Biochemist: What surface does this minibinder cover on its target, the 16S rRNA methyltransferase RsmD?

The target sequence is MRVIAGKYKGYPLAAPAYRFIRPTTDRVKTAIFNILPHDIWESAVVLDLYAGTGNLGIEALSRGAKKVVFIDKSPLAVKIIKKNLSKIGVKANVWKRDILKGLSFLNDKFSIIFMDPPYEKGYVEKTLLIIEKRKKEILEKEGLIVIEHSPKEKFALLGFKLITCKHYGQTQVSILLGEE

The 68-residue binder starts as MLERFLRVSRRTLRFLARLRRRVERDEANGRDTPHGGRLSSREVLEFFRRRFARYVERFLPAYARAQQ

Here is the predicted structure of the unmutated complex.
Amino acid sequence: MRVIAGKYKGYPLAAPAYRFIRPTTDRVKTAIFNILPHDIWESAVVLDLYAGTGNLGIEALSRGAKKVVFIDKSPLAVKIIKKNLSKIGVKANVWKRDILKGLSFLNDKFSIIFMDPPYEKGYVEKTLLIIEKRKKEILEKEGLIVIEHSPKEKFALLGFKLITCKHYGQTQVSILLGEE
Amino acid sequence: MLERFLRVSRRTLRFLARLRRRVERDEANGRDTPHGGRLSSREVLEFFRRRFARYVERFLPAYARAQQ
């Protein structure tokens, strides 16, 4: 897997050694970054929840994001994220935390939040609730939440507005707008 | 900087054109009604048009000076 576009285009990213770290495929990553206009990434402040290998957050950095914060509870994921950041010569905050225990340690407002939680276990809605409770503190006005989920996952929008939902085989990508 | 700005502008214009075509299809078919927390395609178009306008406003004065 490689960075697809931007200033780190072509840099190789470490693959997961174990099957329980599910990487976003290049096809789905390309699709996610094509759903939004190219200029949205310039100066973006990005939160990569359930970050895995850091694939989405690193792609955002390559496309001009100002800052990315990575969160995953897996020690293996955190190690891979740090290795990949080292390969591109970038320093970024990488937190080993269980997102379902809350996000009170975050001090940034984010213009884009990625989330790619475990499929079909209610994590999408639980994570959205956590974000919604703190949205005035961690989500910029007109901030976007990009959710990679199973087509079978059901979740309430919790006051967020749905911009689009796209289907890519066994994955859907939903983009939500934080209300002002 | 100038070449990068022109690339971004062209890609964003193509993106907006695709959205406009979707709006036209949805409105022709009577499908452009917000419901259940979903934005209409027209609302989505206008959201992204505002973001492109802000991006152009930020860079256009520097671009105009560079063209002189």

Structural biologist: It covers a hydrophobic patch around target L36, P37, I40 and I163, bordered by acidic D39 and E142. Two binder helices lie against it, and the loop between them pairs with the backbone of target L162. All structures and outcomes here are computed, with each effect drawn from a model's assessment of the interface rather than a measurement.

Biochemist: What happens with T12->I and R20->A, in the binder's first helix?

Structural biologist: This variant comes out ahead in the prediction and becomes the incumbent, the design to beat. T12 only grazes target P37, H38 and D39, whereas isoleucine rests against D39. Position 20 has no lasting contact either way. Neither replacement can be credited alone.

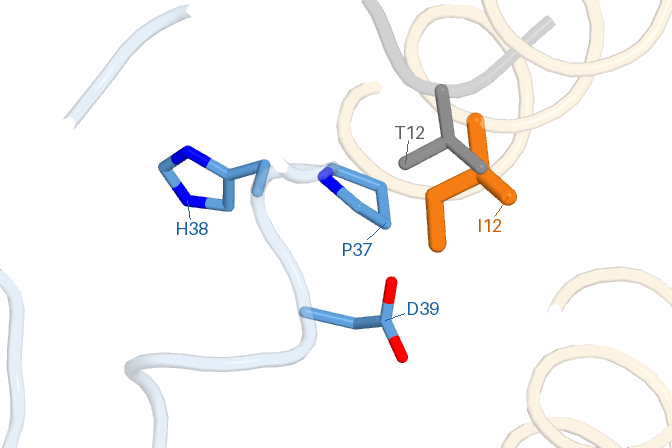
Binder T12->I beside target P37, H38 and D39, with the old side chain gray, the new one orange and target residues blue. These views use one predicted model apiece and draw its polar contacts as dashes; the description keeps to bonds found in a majority of the models.

Biochemist: And L39->Y, in the loop?

Structural biologist: It is predicted to bind worse. Tyrosine keeps leucine's contacts with target K161 and L162, reaches I163 and L177, and hydrogen-bonds to E180. Those added contacts don't explain the setback. Leucine stays.

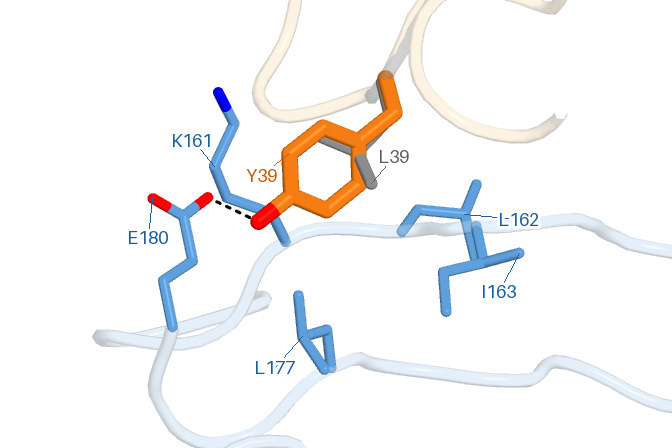
Binder L39->Y with target K161, L162, I163, L177 and E180.

Biochemist: What about F48->Y, in the second helix?

Structural biologist: The prediction is about level, so the incumbent stands. Phenylalanine lies against target L36 and P37. Tyrosine keeps P37 but trades L36 for a hydrogen bond to the I35 backbone, perhaps an even exchange.

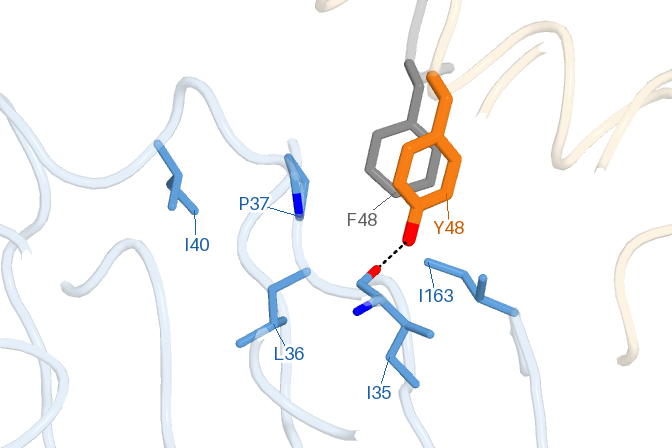
Binder F48->Y near target I35, L36 and P37.

Biochemist: How do G37->L and R38->F fare together?

Structural biologist: They come out far behind in the prediction. Both loop positions keep their contacts with target L162, and leucine adds L157, G159 and K161. The loop may need glycine's backbone freedom or arginine's charge, but this pair cannot separate the two.

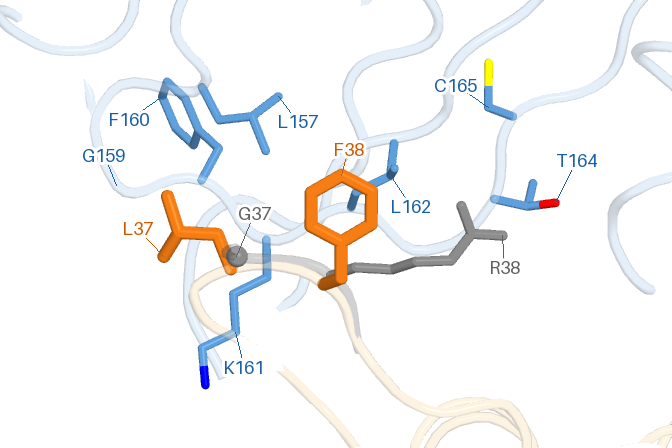
Binder G37->L and R38->F with target L157, G159, K161 and L162.

Biochemist: And R38->M with R54->L?

Structural biologist: That combination is predicted to be harmful. Methionine sits against target L162 as arginine does, but leucine at 54, in the second helix, gives up a salt bridge to target E142. Losing that charge pair is a plausible cause, though it isn't isolated.

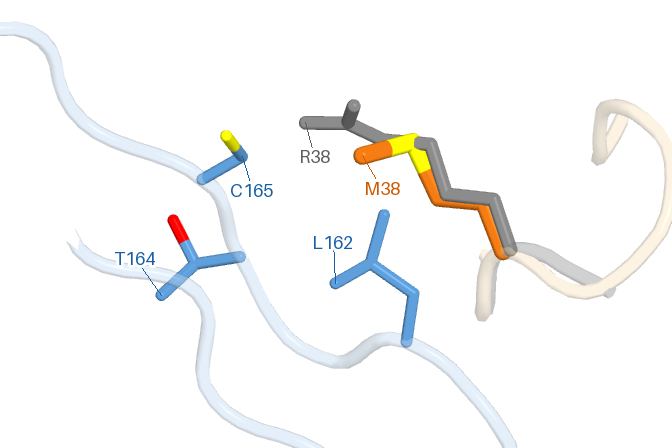
Binder R38->M near target L162, T164 and C165.

Biochemist: What does I12->R do?

Structural biologist: It falls behind the incumbent in the prediction. Arginine touches target D39, as isoleucine does, and adds a salt bridge to it. Evidently, matching that charge isn't enough.

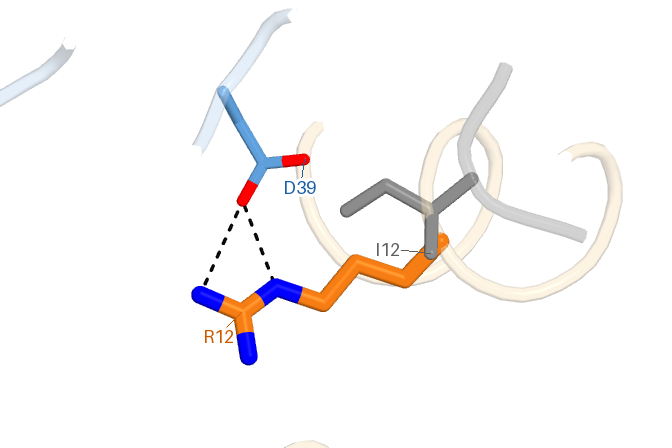
Binder I12->R beside target D39.

Biochemist: And next door, R11->G?

Structural biologist: This replacement is predicted to be helpful, and it is carried forward. Arginine only brushes target H38, and glycine makes no steady contact. Elsewhere, binder R51 gains a salt bridge to target D39. Removing a long, little-used side chain may let the helices settle better.

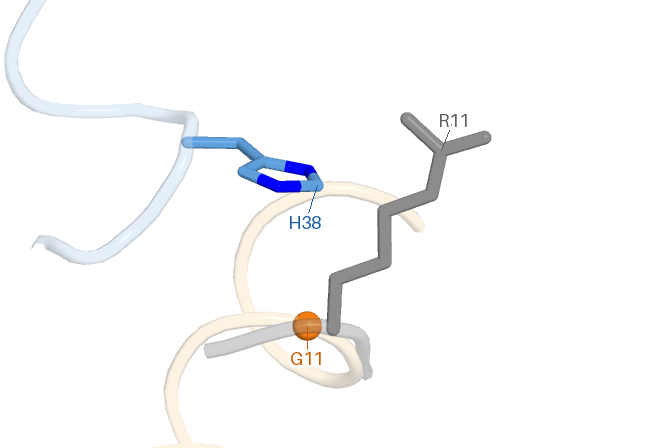
Binder R11->G beside target H38.

Biochemist: How does F48->Y do on this background?

Structural biologist: Here it is predicted to bind worse. The ring again keeps target P37 and loses L36, now without a compensating hydrogen bond. An unpaired hydroxyl probably suits this hydrophobic patch poorly.

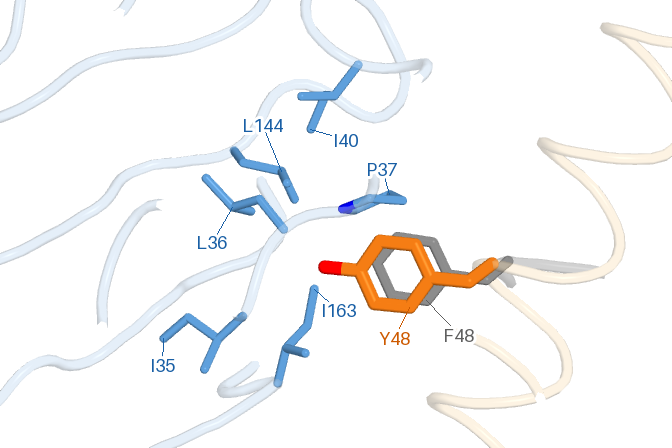
Binder F48->Y among target L36, P37, I40 and L144.

Biochemist: What about R18->L in the first helix with V44->F in the second?

Structural biologist: The prediction puts that variant far behind. Position 18 loses a glancing contact with target N34. Valine at 44 rests on target I163, while phenylalanine also reaches I35, L36, T164 and I175. The binder shifts, and its G37 loses the backbone hydrogen bond to target L162. The larger ring may pry the loop out of place, although its effect isn't isolated.

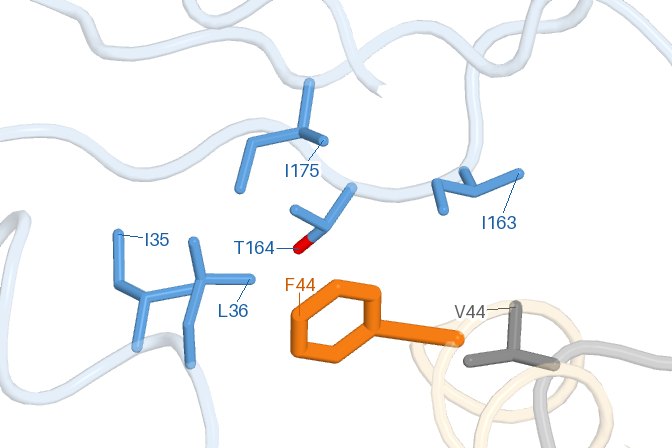
Binder V44->F with target I35, L36, I163, T164 and I175.

Biochemist: And I12->T, restoring the starting residue?

Structural biologist: It is predicted to bind better and gives the new incumbent. Isoleucine simply leans on target D39. Threonine now nestles against P37 and D39, hydrogen-bonding to the H38 and D39 backbones and the D39 side chain. A small hydroxyl-bearing residue seems well suited to these polar groups. The earlier paired gain may therefore come from R20->A, or threonine may fit this well only once binder R11 is gone.

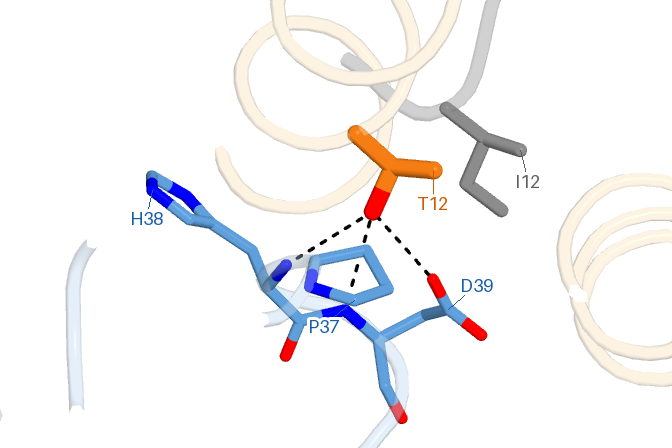
Binder I12->T with target P37, H38 and D39.

Biochemist: What follows from R50->Y, in the second helix?

Structural biologist: Predicted binding is far worse. In the incumbent, arginine forms a salt bridge with target E180, whereas tyrosine merely skims E142. Binder F48 also loses touch with target I40. This acidic edge appears to favor a positive charge.

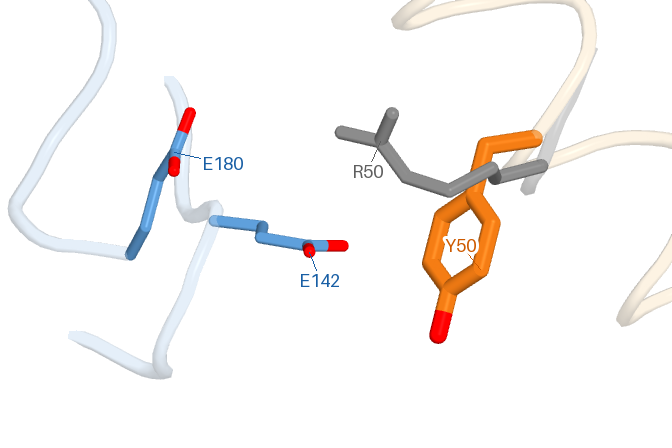
Binder R50->Y near target E142 and E180.

Biochemist: And R4->F with R38->E?

Structural biologist: Together they are predicted to be very harmful. R4, early in the first helix, makes a salt bridge to target E42 and a hydrogen bond to the target R63 backbone. Phenylalanine only rests on E42. Glutamate at 38 still touches target L162, but binder R51 loses its salt bridge to target E142. Both replacements make the binder less positive, so either could matter at this acid-rimmed site.

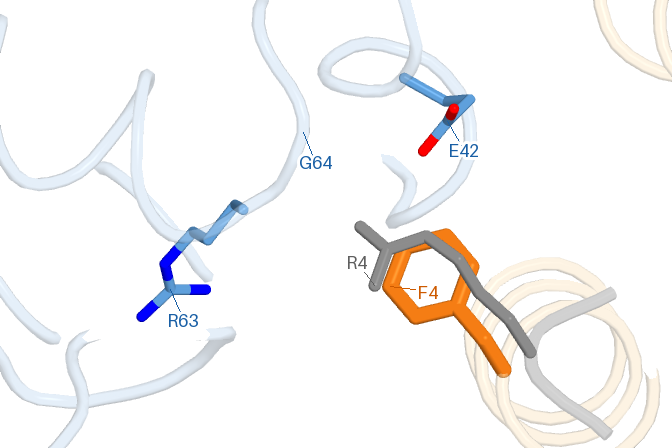
Binder R4->F with target E42, R63 and G64.

Biochemist: How about T12->K?

Structural biologist: It lands far behind in the prediction. Lysine forms a salt bridge with target D39 but gives up threonine's hydrogen bonds and its contact with P37. Binder V8 also loses target H38 and E42, suggesting a looser fit along the helix.

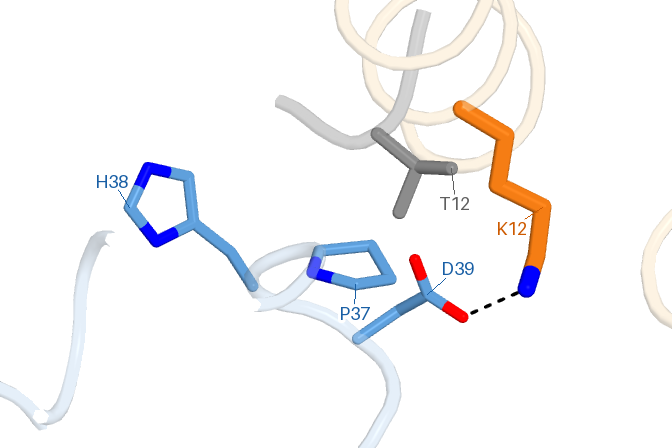
Binder T12->K beside target P37, H38 and D39.

Biochemist: And F48->Y, now that position 12 is threonine?

Structural biologist: It is predicted to be harmless, with no gain, so phenylalanine stays. Tyrosine keeps target P37 and loses L36 and I40. Meanwhile, binder F15 picks up target I35 and binder F47 picks up target I163, which may compensate.

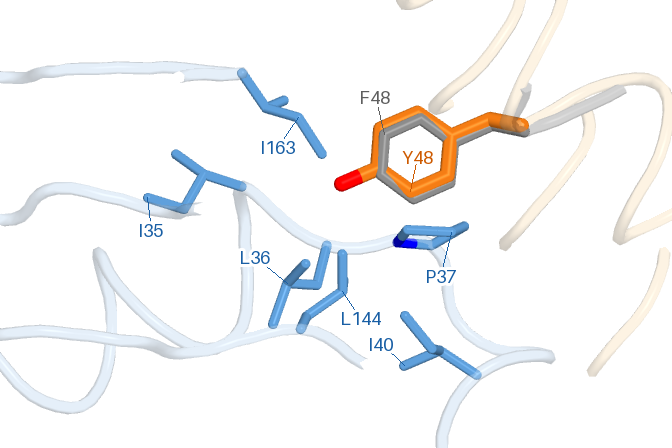
Binder F48->Y with target I35, L36, P37, I40 and I163.

Biochemist: What does A28->R change?

Structural biologist: Predicted binding is essentially unchanged, and alanine is kept. Neither residue at this first-helix position makes steady contact with the target, which probably explains the indifference.

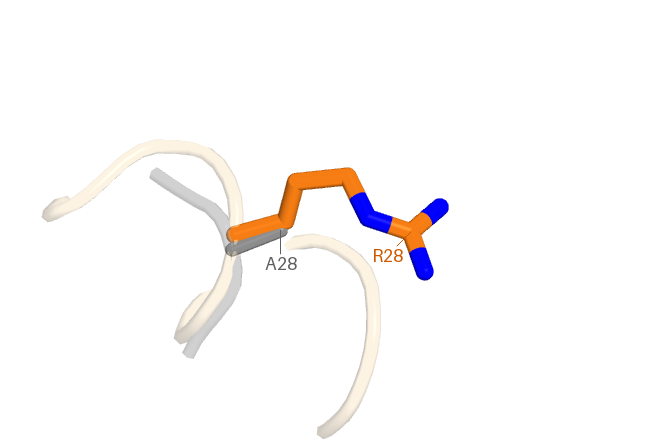
Binder A28->R, with no target residue close enough to draw.

Biochemist: And T12->R?

Structural biologist: That variant is predicted to bind worse. Arginine still touches target P37 and D39, but substitutes a salt bridge with D39 for threonine's hydrogen bonds. Binder R7 and R18 gain polar contacts, yet V8 again loses target H38 and E42. Like lysine, arginine seems too long for a snug fit.

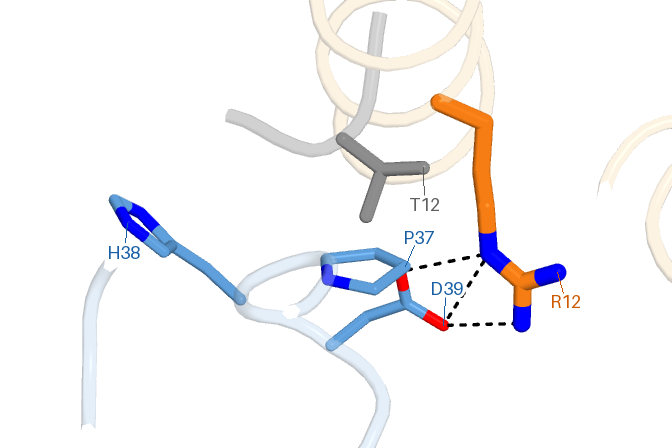
Binder T12->R near target P37, H38 and D39.

Biochemist: What about V8->G with F48->V?

Structural biologist: The pair comes out far behind in the prediction. In the incumbent, V8 lies against target H38, D39 and E42, and F48 covers target L36, P37 and I40. The variant cannot be placed reliably, so its contacts are unknown. Shrinking both side chains plausibly removes support from both helices, but their shares can't be separated.

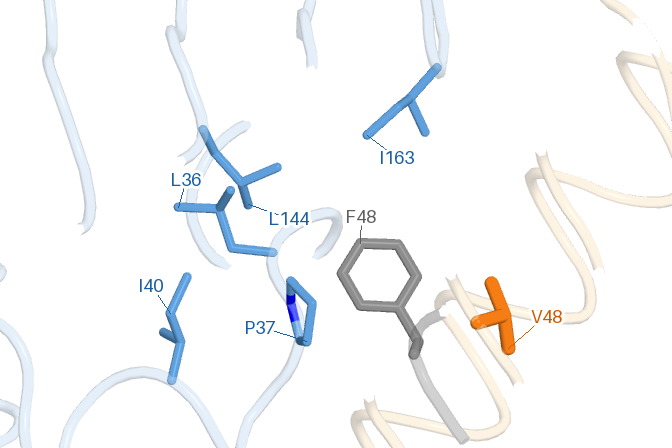
Binder F48->V with target L36, P37, I40, L144 and I163.

Biochemist: Which design is best overall?

Structural biologist: The incumbent carrying R11->G and R20->A, with threonine restored at 12. It is predicted to bind far better than the start, and its modelled interface is confident.

Its sequence is MLERFLRVSRGTLRFLARLARRVERDEANGRDTPHGGRLSSREVLEFFRRRFARYVERFLPAYARAQQ

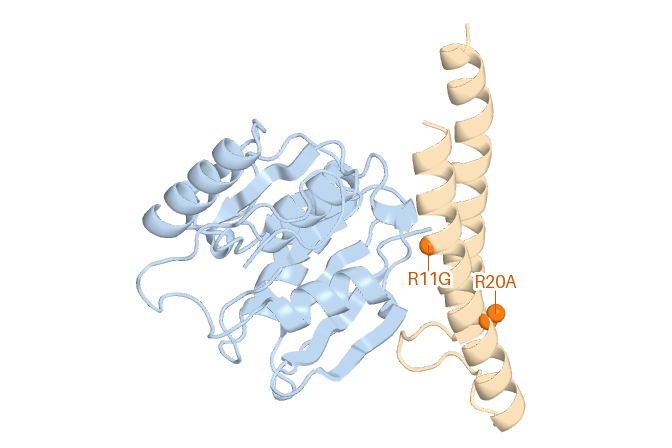
The final complex, with the target pale blue, the binder pale orange and side chains that differ from the start as orange spheres.

Biochemist: So what does this target want from a binder?

Structural biologist: The predictions favor a hydrophobic center, with binder F15 and F48 over target L36 and P37, a compact V44 on target I163, and F47 against target L144 and L177. Beside it, they favor binder V8 and a small, hydrogen-bonding T12 against target H38 and D39, with glycine rather than arginine at 11.

Around the rim, the favored design pairs binder R4 with target E42, binder R50 with target E180, and binder R51 and R54 with target E142. Its loop residues G37 and L39 hold the backbone of target L162.

The predictions discourage long positive side chains at 12 and tyrosine at 39 or 50, while tyrosine at 48 is neutral at best. With less certainty, because the evidence comes from paired replacements, they also argue against enlarging 37 or 44, shrinking 8 and 48, or giving up the arginines at 4, 38 and 54.